# Fitting a minibinder to a head-tail adaptor protein

Arginines, greasy side chains and backbone polar groups lay close together at this site. That posed a chemical problem: covering nonpolar surface is favorable, but stripping water from a charge without supplying a partner is costly. The target was a head-tail adaptor protein from Hyphomicrobiales, possibly a single domain of it, and the binder was a helical protein of 84 residues. All structures were computed models, and all outcomes were predictions drawn from them rather than measurements.

Target sequence: MSRTFDPGALNLRMQVLEPVASDDEIGGGTIAYTQRRSVWAAFEEDAPARQSADPVNDALATGTVRTRIALAPPVGWRLQWNALGGMRAVEVIAVQRGTSADPFDLCAVREVTS

Starting binder: STIYELLKEIVKVLAKDSKVSSEVAEKFKKILEKIGGKDISSDDDFWDVDDFIHYVYNLIDKGKVSKESKKEIKKIIKKIIEAL

Computed backbone of the complex, before any changes:
């Protein structure tokens, strides 16, 4: 039996932030994040045990962001939104594209300091 | 064919629904006009469609459309998703 996600639960308005690299004259670079658009999404935090079970996971995925199909940003982009405790931001580390049978994109994300 | 025509069908369903005020129906018509019949075939163009679908689901979830409209709109949304 399929567990269908409720599309009405896509109720977080997330800002989509593009990483924009700039170089200085000595070849050092910085990355700035520029807001490009917003998307309606849901966020589910991973359980702490899952986070600790991955031997390289100190900087890896801490949750999942769900969007309608075709709307997930690329890896390396960030998503930012106003939560009850303040602004939260996550970085996309992997994307699973949706299908017509399960029409949601899933982003594996890690939380970052906003 | 296409996503824009399917969005127009949703607006027509809302406009005929007696539970939907003319002000709400006009709001969705304005959102559709902002989309403007442009080619909705790339990832970068789907953001306005996302907003439209979100606000339609808000009406449905708050019980502000009839049961008949809810059923028809969900069928149209499925066609939109299949067209992406």
């Amino acid at each position: 039996m399929s567990r269908t996600f409720d599309p009405g639960a896509l109720n977080l308005r997330m800002q989509v932030l593009e990483p924009v690299a700039s170089d200085d004259e000595i070849g050092g670079g910085t990355i700035a994040y520029t807001q490009r658009r917003s998307v309606w999404a849901a966020f589910e935090e991973d359980a702490p045990a899952r986070q600790s079970a991955d031997p390289v996971n100190d900087a890896l995925a801490t949750g999942t962001v769900r969007t309608r199909i075709a709307l997930a940003p690329p890896v390396g982009w960030r998503l930012q939104w106003n939560a009850l405790g303040g602004m939260r931001a996550v970085e996309v580390i992997a994307v699973q594209r949706g299908t017509s049978a399960d029409p949601f994109d899933l982003c594996a994300v890690r939380e970052v300091t906003s | 064919s296409t996503i824009y025509e399917l969005l127009k069908e949703i607006v027509k369903v809302l406009a005929k629904d007696s539970k939907v005020s003319s002000e709400v129906a006009e709001k969705f018509k304005k959102i559709l006009e902002k989309i403007g019949g442009k080619d909705i075939s790339s990832d970068d163009d789907f953001w306005d469609v996302d907003d439209f679908i979100h606000y339609v689901y808000n009406l449905i979830d708050k019980g502000k459309v009839s049961k008949e409209s809810k059923k028809e709109i969900k069928k149209i949304i499925k066609k939109i998703i299949e067209a992406l």

The binder's third helix supplied most of the initial contacts. Each round made substitutions in the binder's working design, the highest-ranked version so far, and was compared with it.

## Round 1: Ala47, Ile54 and Tyr61

With alanine in place of Trp47, isoleucine in place of His54 and tyrosine in place of Asp61, the binder was predicted to underperform the working design by far. Trp47 had rested on the target's Val16 and Arg37, His54 had engaged its Leu10 backbone and Trp40, and Asp61 had grazed its Gly8. No reliable complex emerged. Removing two rings plausibly hurt, but their effects could not be separated.

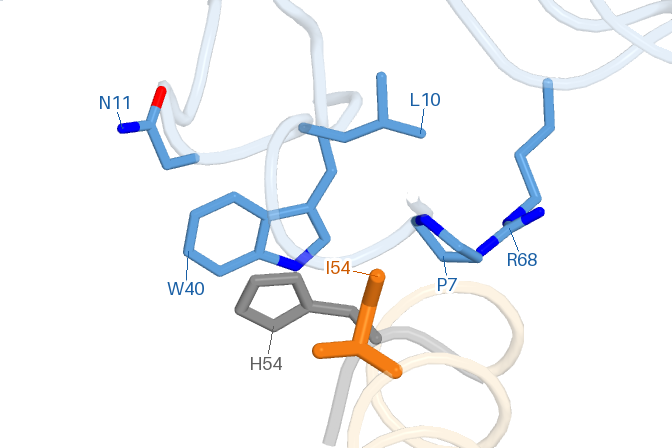
Isoleucine in place of His54 near the target's Leu10 and Trp40, with the old side chain gray, the new one orange and target residues blue. Each close-up shows one of several predicted models, with close polar atoms joined by dashes; the description keeps to bonds found in a majority of the models.

## Round 2: Glu50, Thr53 and Ala82

The variant with glutamate in place of Asp50, threonine in place of Ile53 and alanine in place of Glu82 was a much weaker predicted binder. Asp50 had been richly connected to the target: it hydrogen-bonded to Trp40's backbone, lay against Trp40 and Leu71, and met Arg68 through both a salt bridge and its own backbone. Ile53 had also leaned on Arg68, while Glu82 only brushed the target's Ser100. The binder's placement became uncertain, despite glutamate preserving the charge at position 50.

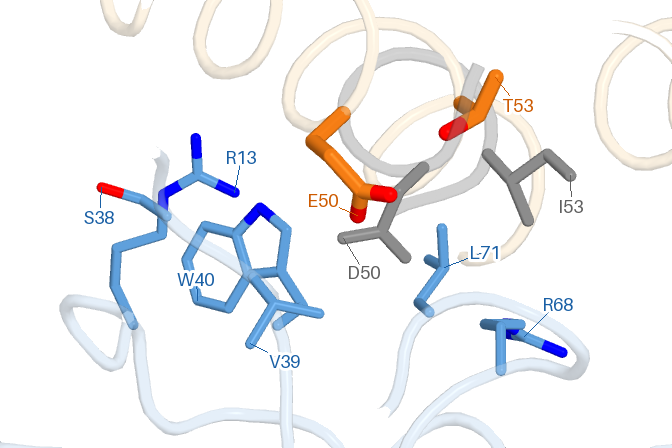
Glu50 and Thr53 near the target's Trp40, Arg68 and Leu71.

## Round 3: Leu36, Ala53 and Tyr81

Putting leucine in place of Gly36, alanine in place of Ile53 and tyrosine in place of Ile81 sharply weakened predicted binding. Gly36 had made no lasting contact, but the isoleucines had covered the target's Arg68 and Pro103, respectively. Modelling gave no dependable arrangement; lost packing or a disturbed fold could have been responsible.

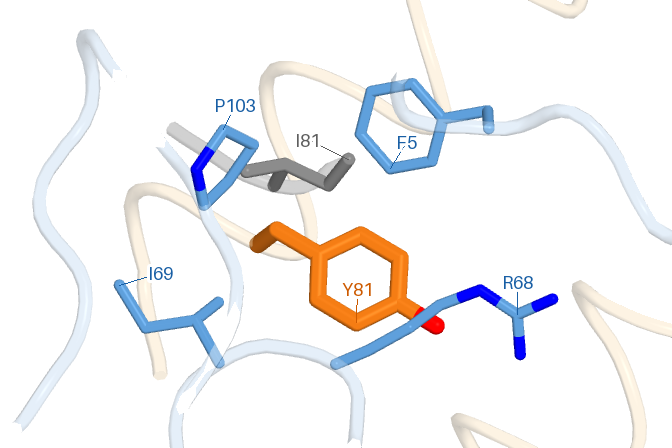
Tyrosine in place of Ile81 near the target's Arg68 and Pro103.

## Round 4: Tyr47

In predicted binding, tyrosine in place of Trp47 was an improvement over the working design. Tryptophan had lain against the target's Val16 and Arg37. Tyrosine gave up Val16, kept Arg37, reached Val39 and Leu71, and hydrogen-bonded to Leu71's backbone. A ring tipped with a hydroxyl apparently suited a nonpolar patch with a polar edge. Tyr47 was carried forward.

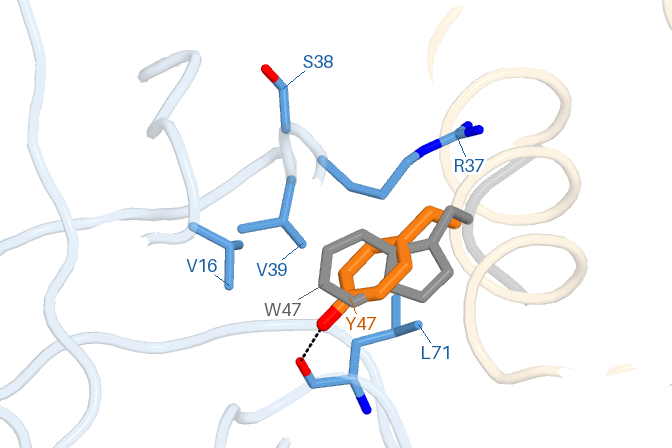
Tyrosine in place of Trp47 near the target's Val16, Arg37, Val39 and Leu71.

## Round 5: Glu43, Gln58 and Asp78

Carrying glutamate in place of Asp43, glutamine in place of Asn58 and aspartate in place of Lys78, the binder was predicted to outperform the working design. None of these positions had held a steady contact, and afterward only Glu43 grazed the target, at Arg37. Elsewhere, the binder's Asp44 gained a salt bridge to Arg37, Asp50's backbone bonded to Arg68, and Tyr57 extended onto the target's Gly8. The benefit may have been indirect, perhaps helped by added negative charge. All three substitutions joined the working design.

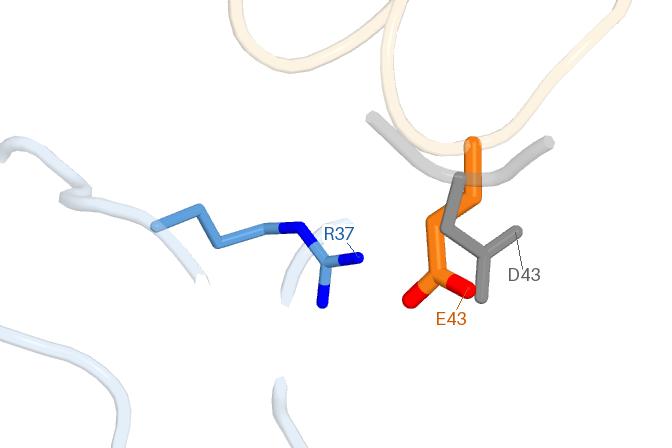
Glutamate in place of Asp43 near the target's Arg37.

## Round 6: Arg50

The variant with arginine in place of Asp50 was a far weaker predicted binder. A long cation replaced the partner of the target's Arg68, and no trustworthy complex was found. Charge repulsion and crowding were both reasonable suspects.

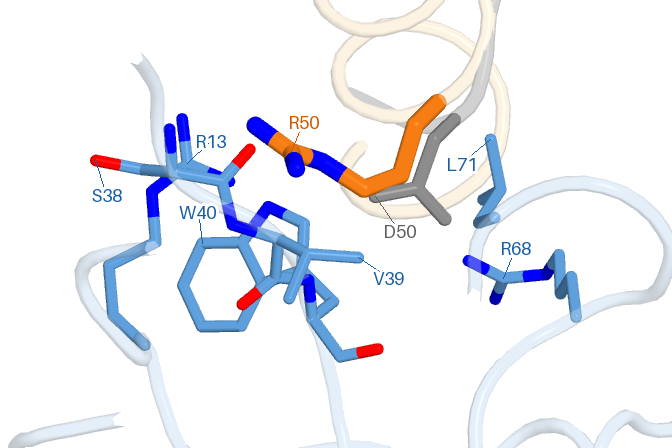
Arginine in place of Asp50, overlaid on the earlier pose near the target's Trp40 and Arg68.

## Round 7: Gly50

Glycine in place of Asp50 greatly weakened predicted binding, leaving the binder without a convincing position. Glycine could neither crowd nor repel the target, which suggested that aspartate's bonds to Arg68 and Trp40 were themselves valuable. Glycine may also have loosened the helix.

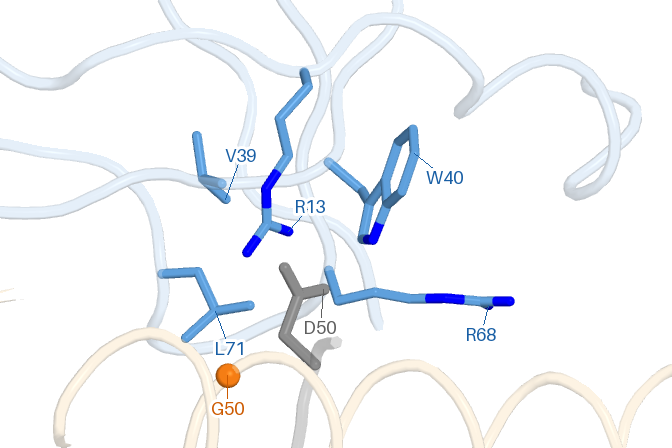
Glycine in place of Asp50 near the target's Trp40, Arg68 and Leu71.

## Round 8: Asn44, Tyr50 and Tyr84

Asparagine in place of Asp44, with tyrosine in place of both Asp50 and Leu84, was a large step backward in predicted binding. The aspartates had paired with the target's Arg37 and Arg68, and Leu84 had rested on its Ile69. No clear binding mode remained, plausibly because two salt bridges were removed at once.

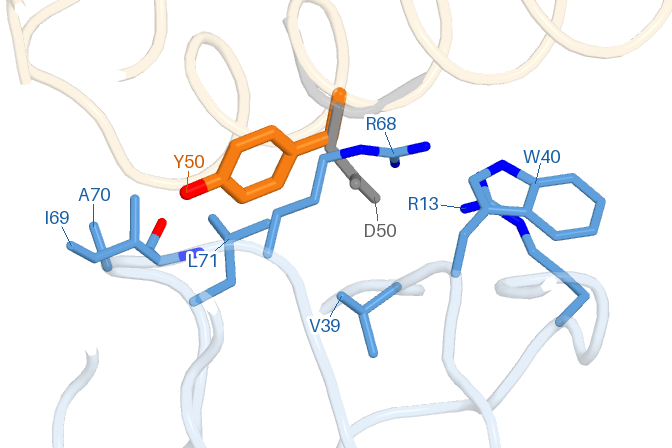
Tyrosine in place of Asp50, overlaid on the earlier pose near the target's Trp40 and Arg68.

## Round 9: Ile46, Glu50 and Arg57

With isoleucine in place of Phe46, glutamate in place of Asp50 and arginine in place of Tyr57, the binder was predicted to fall far behind the working design. Phe46 had skimmed the target's Leu71, and Tyr57 had covered its Pro7 and Gly8. The complex could not be modelled reliably. Glutamate's extra carbon may have misplaced the carboxylate, though here too it had company.

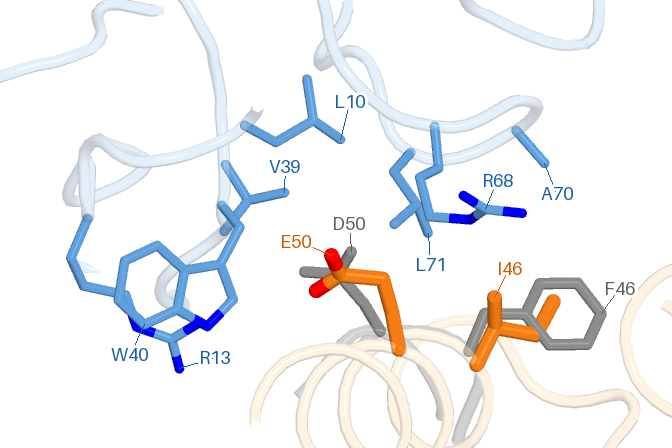
Glu50 and Ile46 near the target's Trp40, Arg68 and Leu71.

## Round 10: Gln50

The variant with glutamine in place of Asp50 was a much weaker predicted binder. Its amide could offer hydrogen bonds but no salt bridge to the target's Arg68, and its placement was unresolved. Polarity alone seemed insufficient; charge, length or both probably mattered.

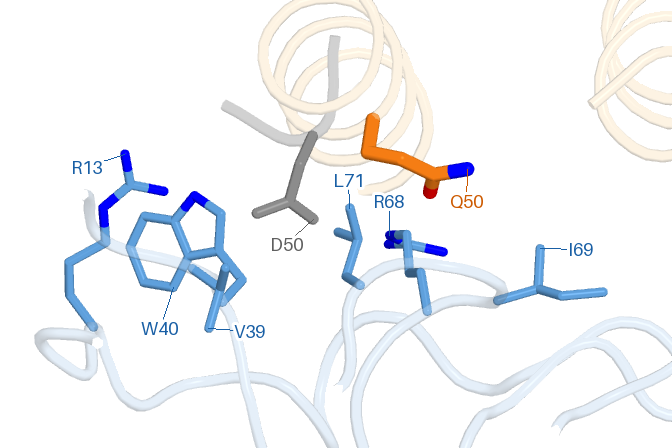
Glutamine in place of Asp50 near the target's Trp40 and Arg68.

## Round 11: Leu47

Leucine in place of Tyr47 weakened predicted binding severely. It still touched the target's Arg37 but lost Val39, Leu71 and the backbone hydrogen bond. Meanwhile, the binder's Glu43 took over the Arg37 salt bridge from Asp44. Leucine apparently lacked the reach to span this patch.

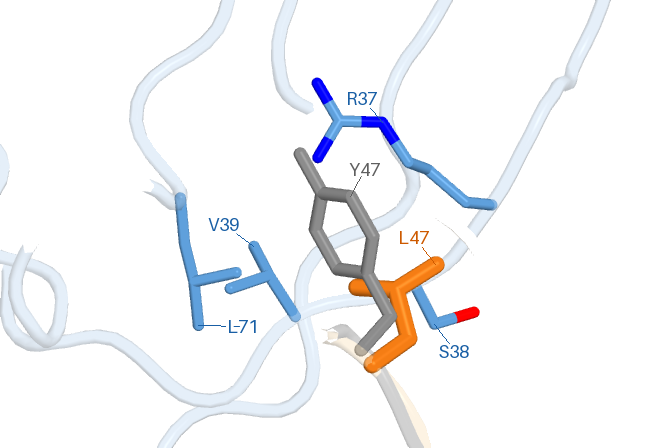
Leucine in place of Tyr47 near the target's Arg37, Val39 and Leu71.

## Round 12: Gly44, Phe47 and His84

Glycine in place of Asp44, phenylalanine in place of Tyr47 and histidine in place of Leu84 were together a step backward in predicted binding. Phenylalanine kept tyrosine's packing but, lacking a hydroxyl, lost the bond to the target's Leu71 backbone. The Arg37 salt bridge vanished, position 84 moved from the target's Ile69 to Ala70, and the binder's Phe46 settled against Leu71. The milder decline than with leucine suggested that the ring mattered, although the hydroxyl's share was not isolated.

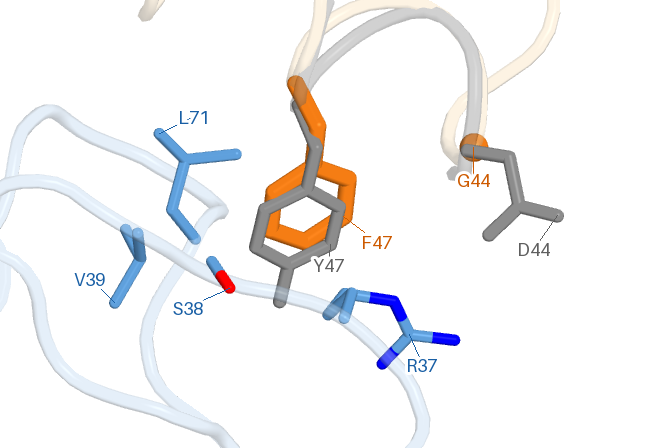
Phe47 and Gly44 near the target's Arg37, Val39 and Leu71.

## Round 13: Met46, Asn50 and Glu51

Bearing methionine in place of Phe46, asparagine in place of Asp50 and glutamate in place of Asp51, the binder was predicted to underperform the working design badly. Asp51 had formed a salt bridge with the target's Arg13 and a hydrogen bond with its Trp40. No credible complex formed. Neutralizing one aspartate while lengthening its neighbor may have disrupted their shared network around Trp40.

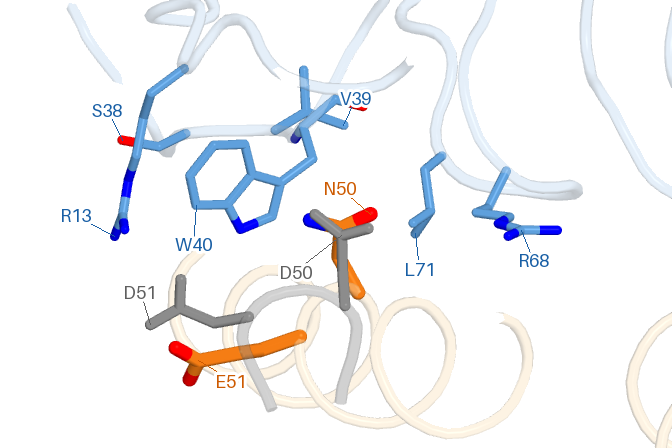
Asn50 and Glu51 near the target's Arg13, Trp40 and Arg68.

## Round 14: Leu47, Glu53 and Asn57

The variant with leucine in place of Tyr47, glutamate in place of Ile53 and asparagine in place of Tyr57 was a far weaker predicted binder. Side chains that had covered the target's Val39, Arg68 and Pro7 were all replaced, and the binder's position was uncertain. Leu47 had already been costly alone, so little could be inferred about the other two.

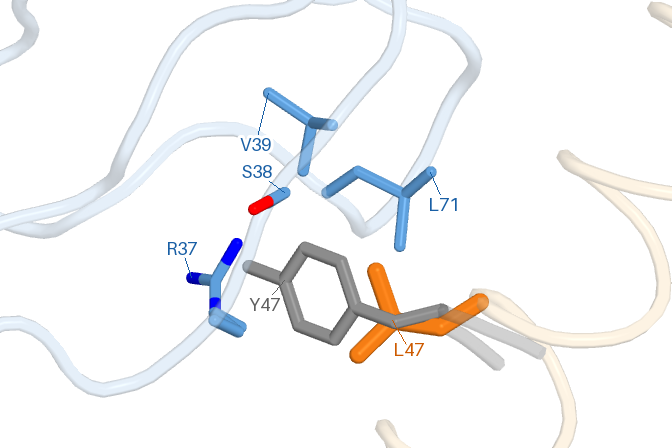
Leucine in place of Tyr47 near the target's Arg37, Val39 and Leu71.

## Round 15: Ile54

Isoleucine in place of His54 greatly weakened predicted binding. Histidine had both lain against the target's Trp40 and hydrogen-bonded to its Leu10 backbone. Isoleucine offered neither a flat ring nor a polar group, which probably explained why no dependable complex appeared.

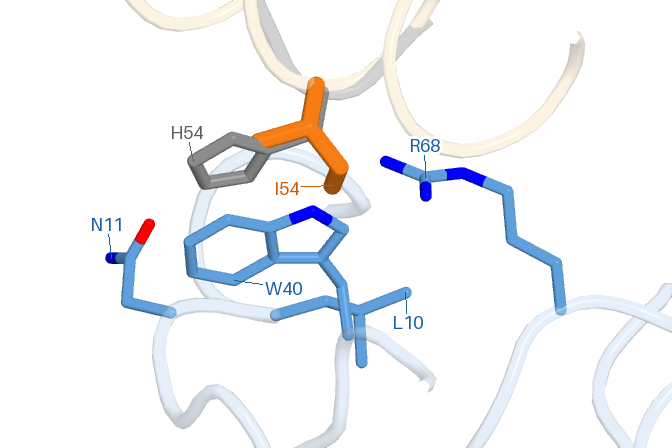
Isoleucine in place of His54, overlaid on the earlier pose near the target's Leu10 and Trp40.

## Round 16: Tyr51

In predicted binding, tyrosine in place of Asp51 was a large step backward. Where aspartate had bonded to the target's Arg13 and Trp40, tyrosine merely brushed them. Asp50's backbone bond to Arg68 and Tyr57's contact with Gly8 also disappeared, suggesting that this small acid had helped seat the whole helix.

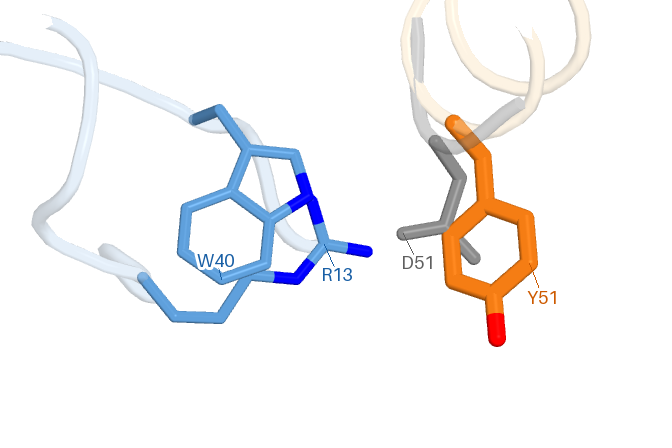
Tyrosine in place of Asp51 near the target's Arg13 and Trp40.

## Round 17: Tyr43, Trp50 and Tyr84

With tyrosine in place of both Glu43 and Leu84, and tryptophan in place of Asp50, the binder was predicted to underperform the working design by far. Trp50 lay on the target's Arg68, Ile69 and Leu71 and bonded to Ile69's backbone. Tyr84 covered Ile69 and Ala70, while Tyr43 made only glancing contacts. The binder shifted, bringing its Tyr57 and Lys74 onto the target's Phe5. Lost were Asp50's bonds, the hydrogen bonds of Asp51 and His54, and Ile53's packing. New surface contact apparently could not replace that network.

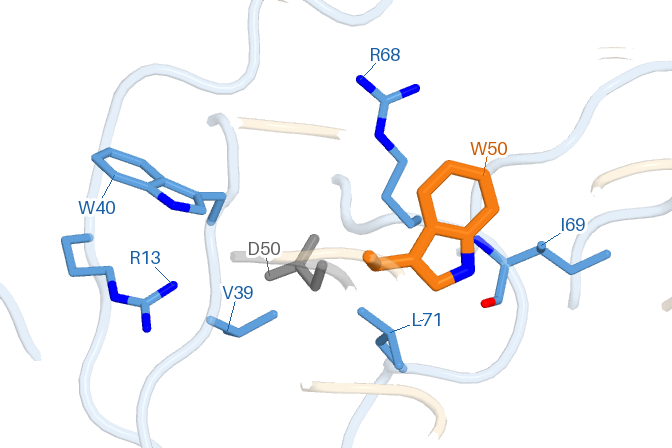
Tryptophan in place of Asp50 near the target's Trp40, Arg68, Ile69 and Leu71.

## The final design

The best design came from round 5 and carried Glu43, Tyr47, Gln58 and Asp78. It was predicted to bind far better than the starting binder, with a confidently modelled interface.

Final binder: STIYELLKEIVKVLAKDSKVSSEVAEKFKKILEKIGGKDISSEDDFYDVDDFIHYVYQLIDKGKVSKESKKEIKKIIDKIIEAL

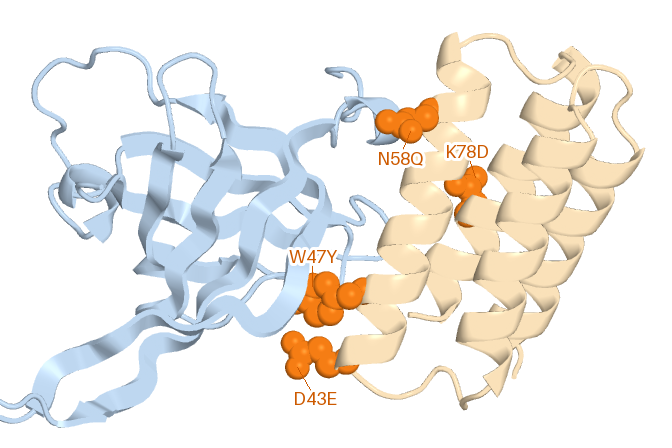
The final complex, with the target pale blue, the binder pale orange and the substituted side chains as orange spheres.

## What this target wanted from a binder

The predictions favored short acids at binder positions 50 and 51, pairing with the target's Arg68 and Arg13 while hydrogen-bonding to Trp40. At position 54 they favored histidine, which joined ring packing to a bond with the target's Leu10 backbone. At 47 they favored tyrosine, spanning the target's Arg37, Val39 and Leu71 and bonding to Leu71's backbone.

Around this core, the binder's Asp44 paired with Arg37, Ile53 and Ile81 leaned on Arg68, and Ile81 also met Pro103. Its Tyr57 covered Pro7 and Gly8, and Leu84 covered Ile69. These positions were changed only in combinations, so their individual needs remained less certain.

The predictions argued against replacing Asp50, placing a bulky ring at 51, or using aliphatic side chains at 47 and 54. They favored packing that left the charges and backbone groups paired.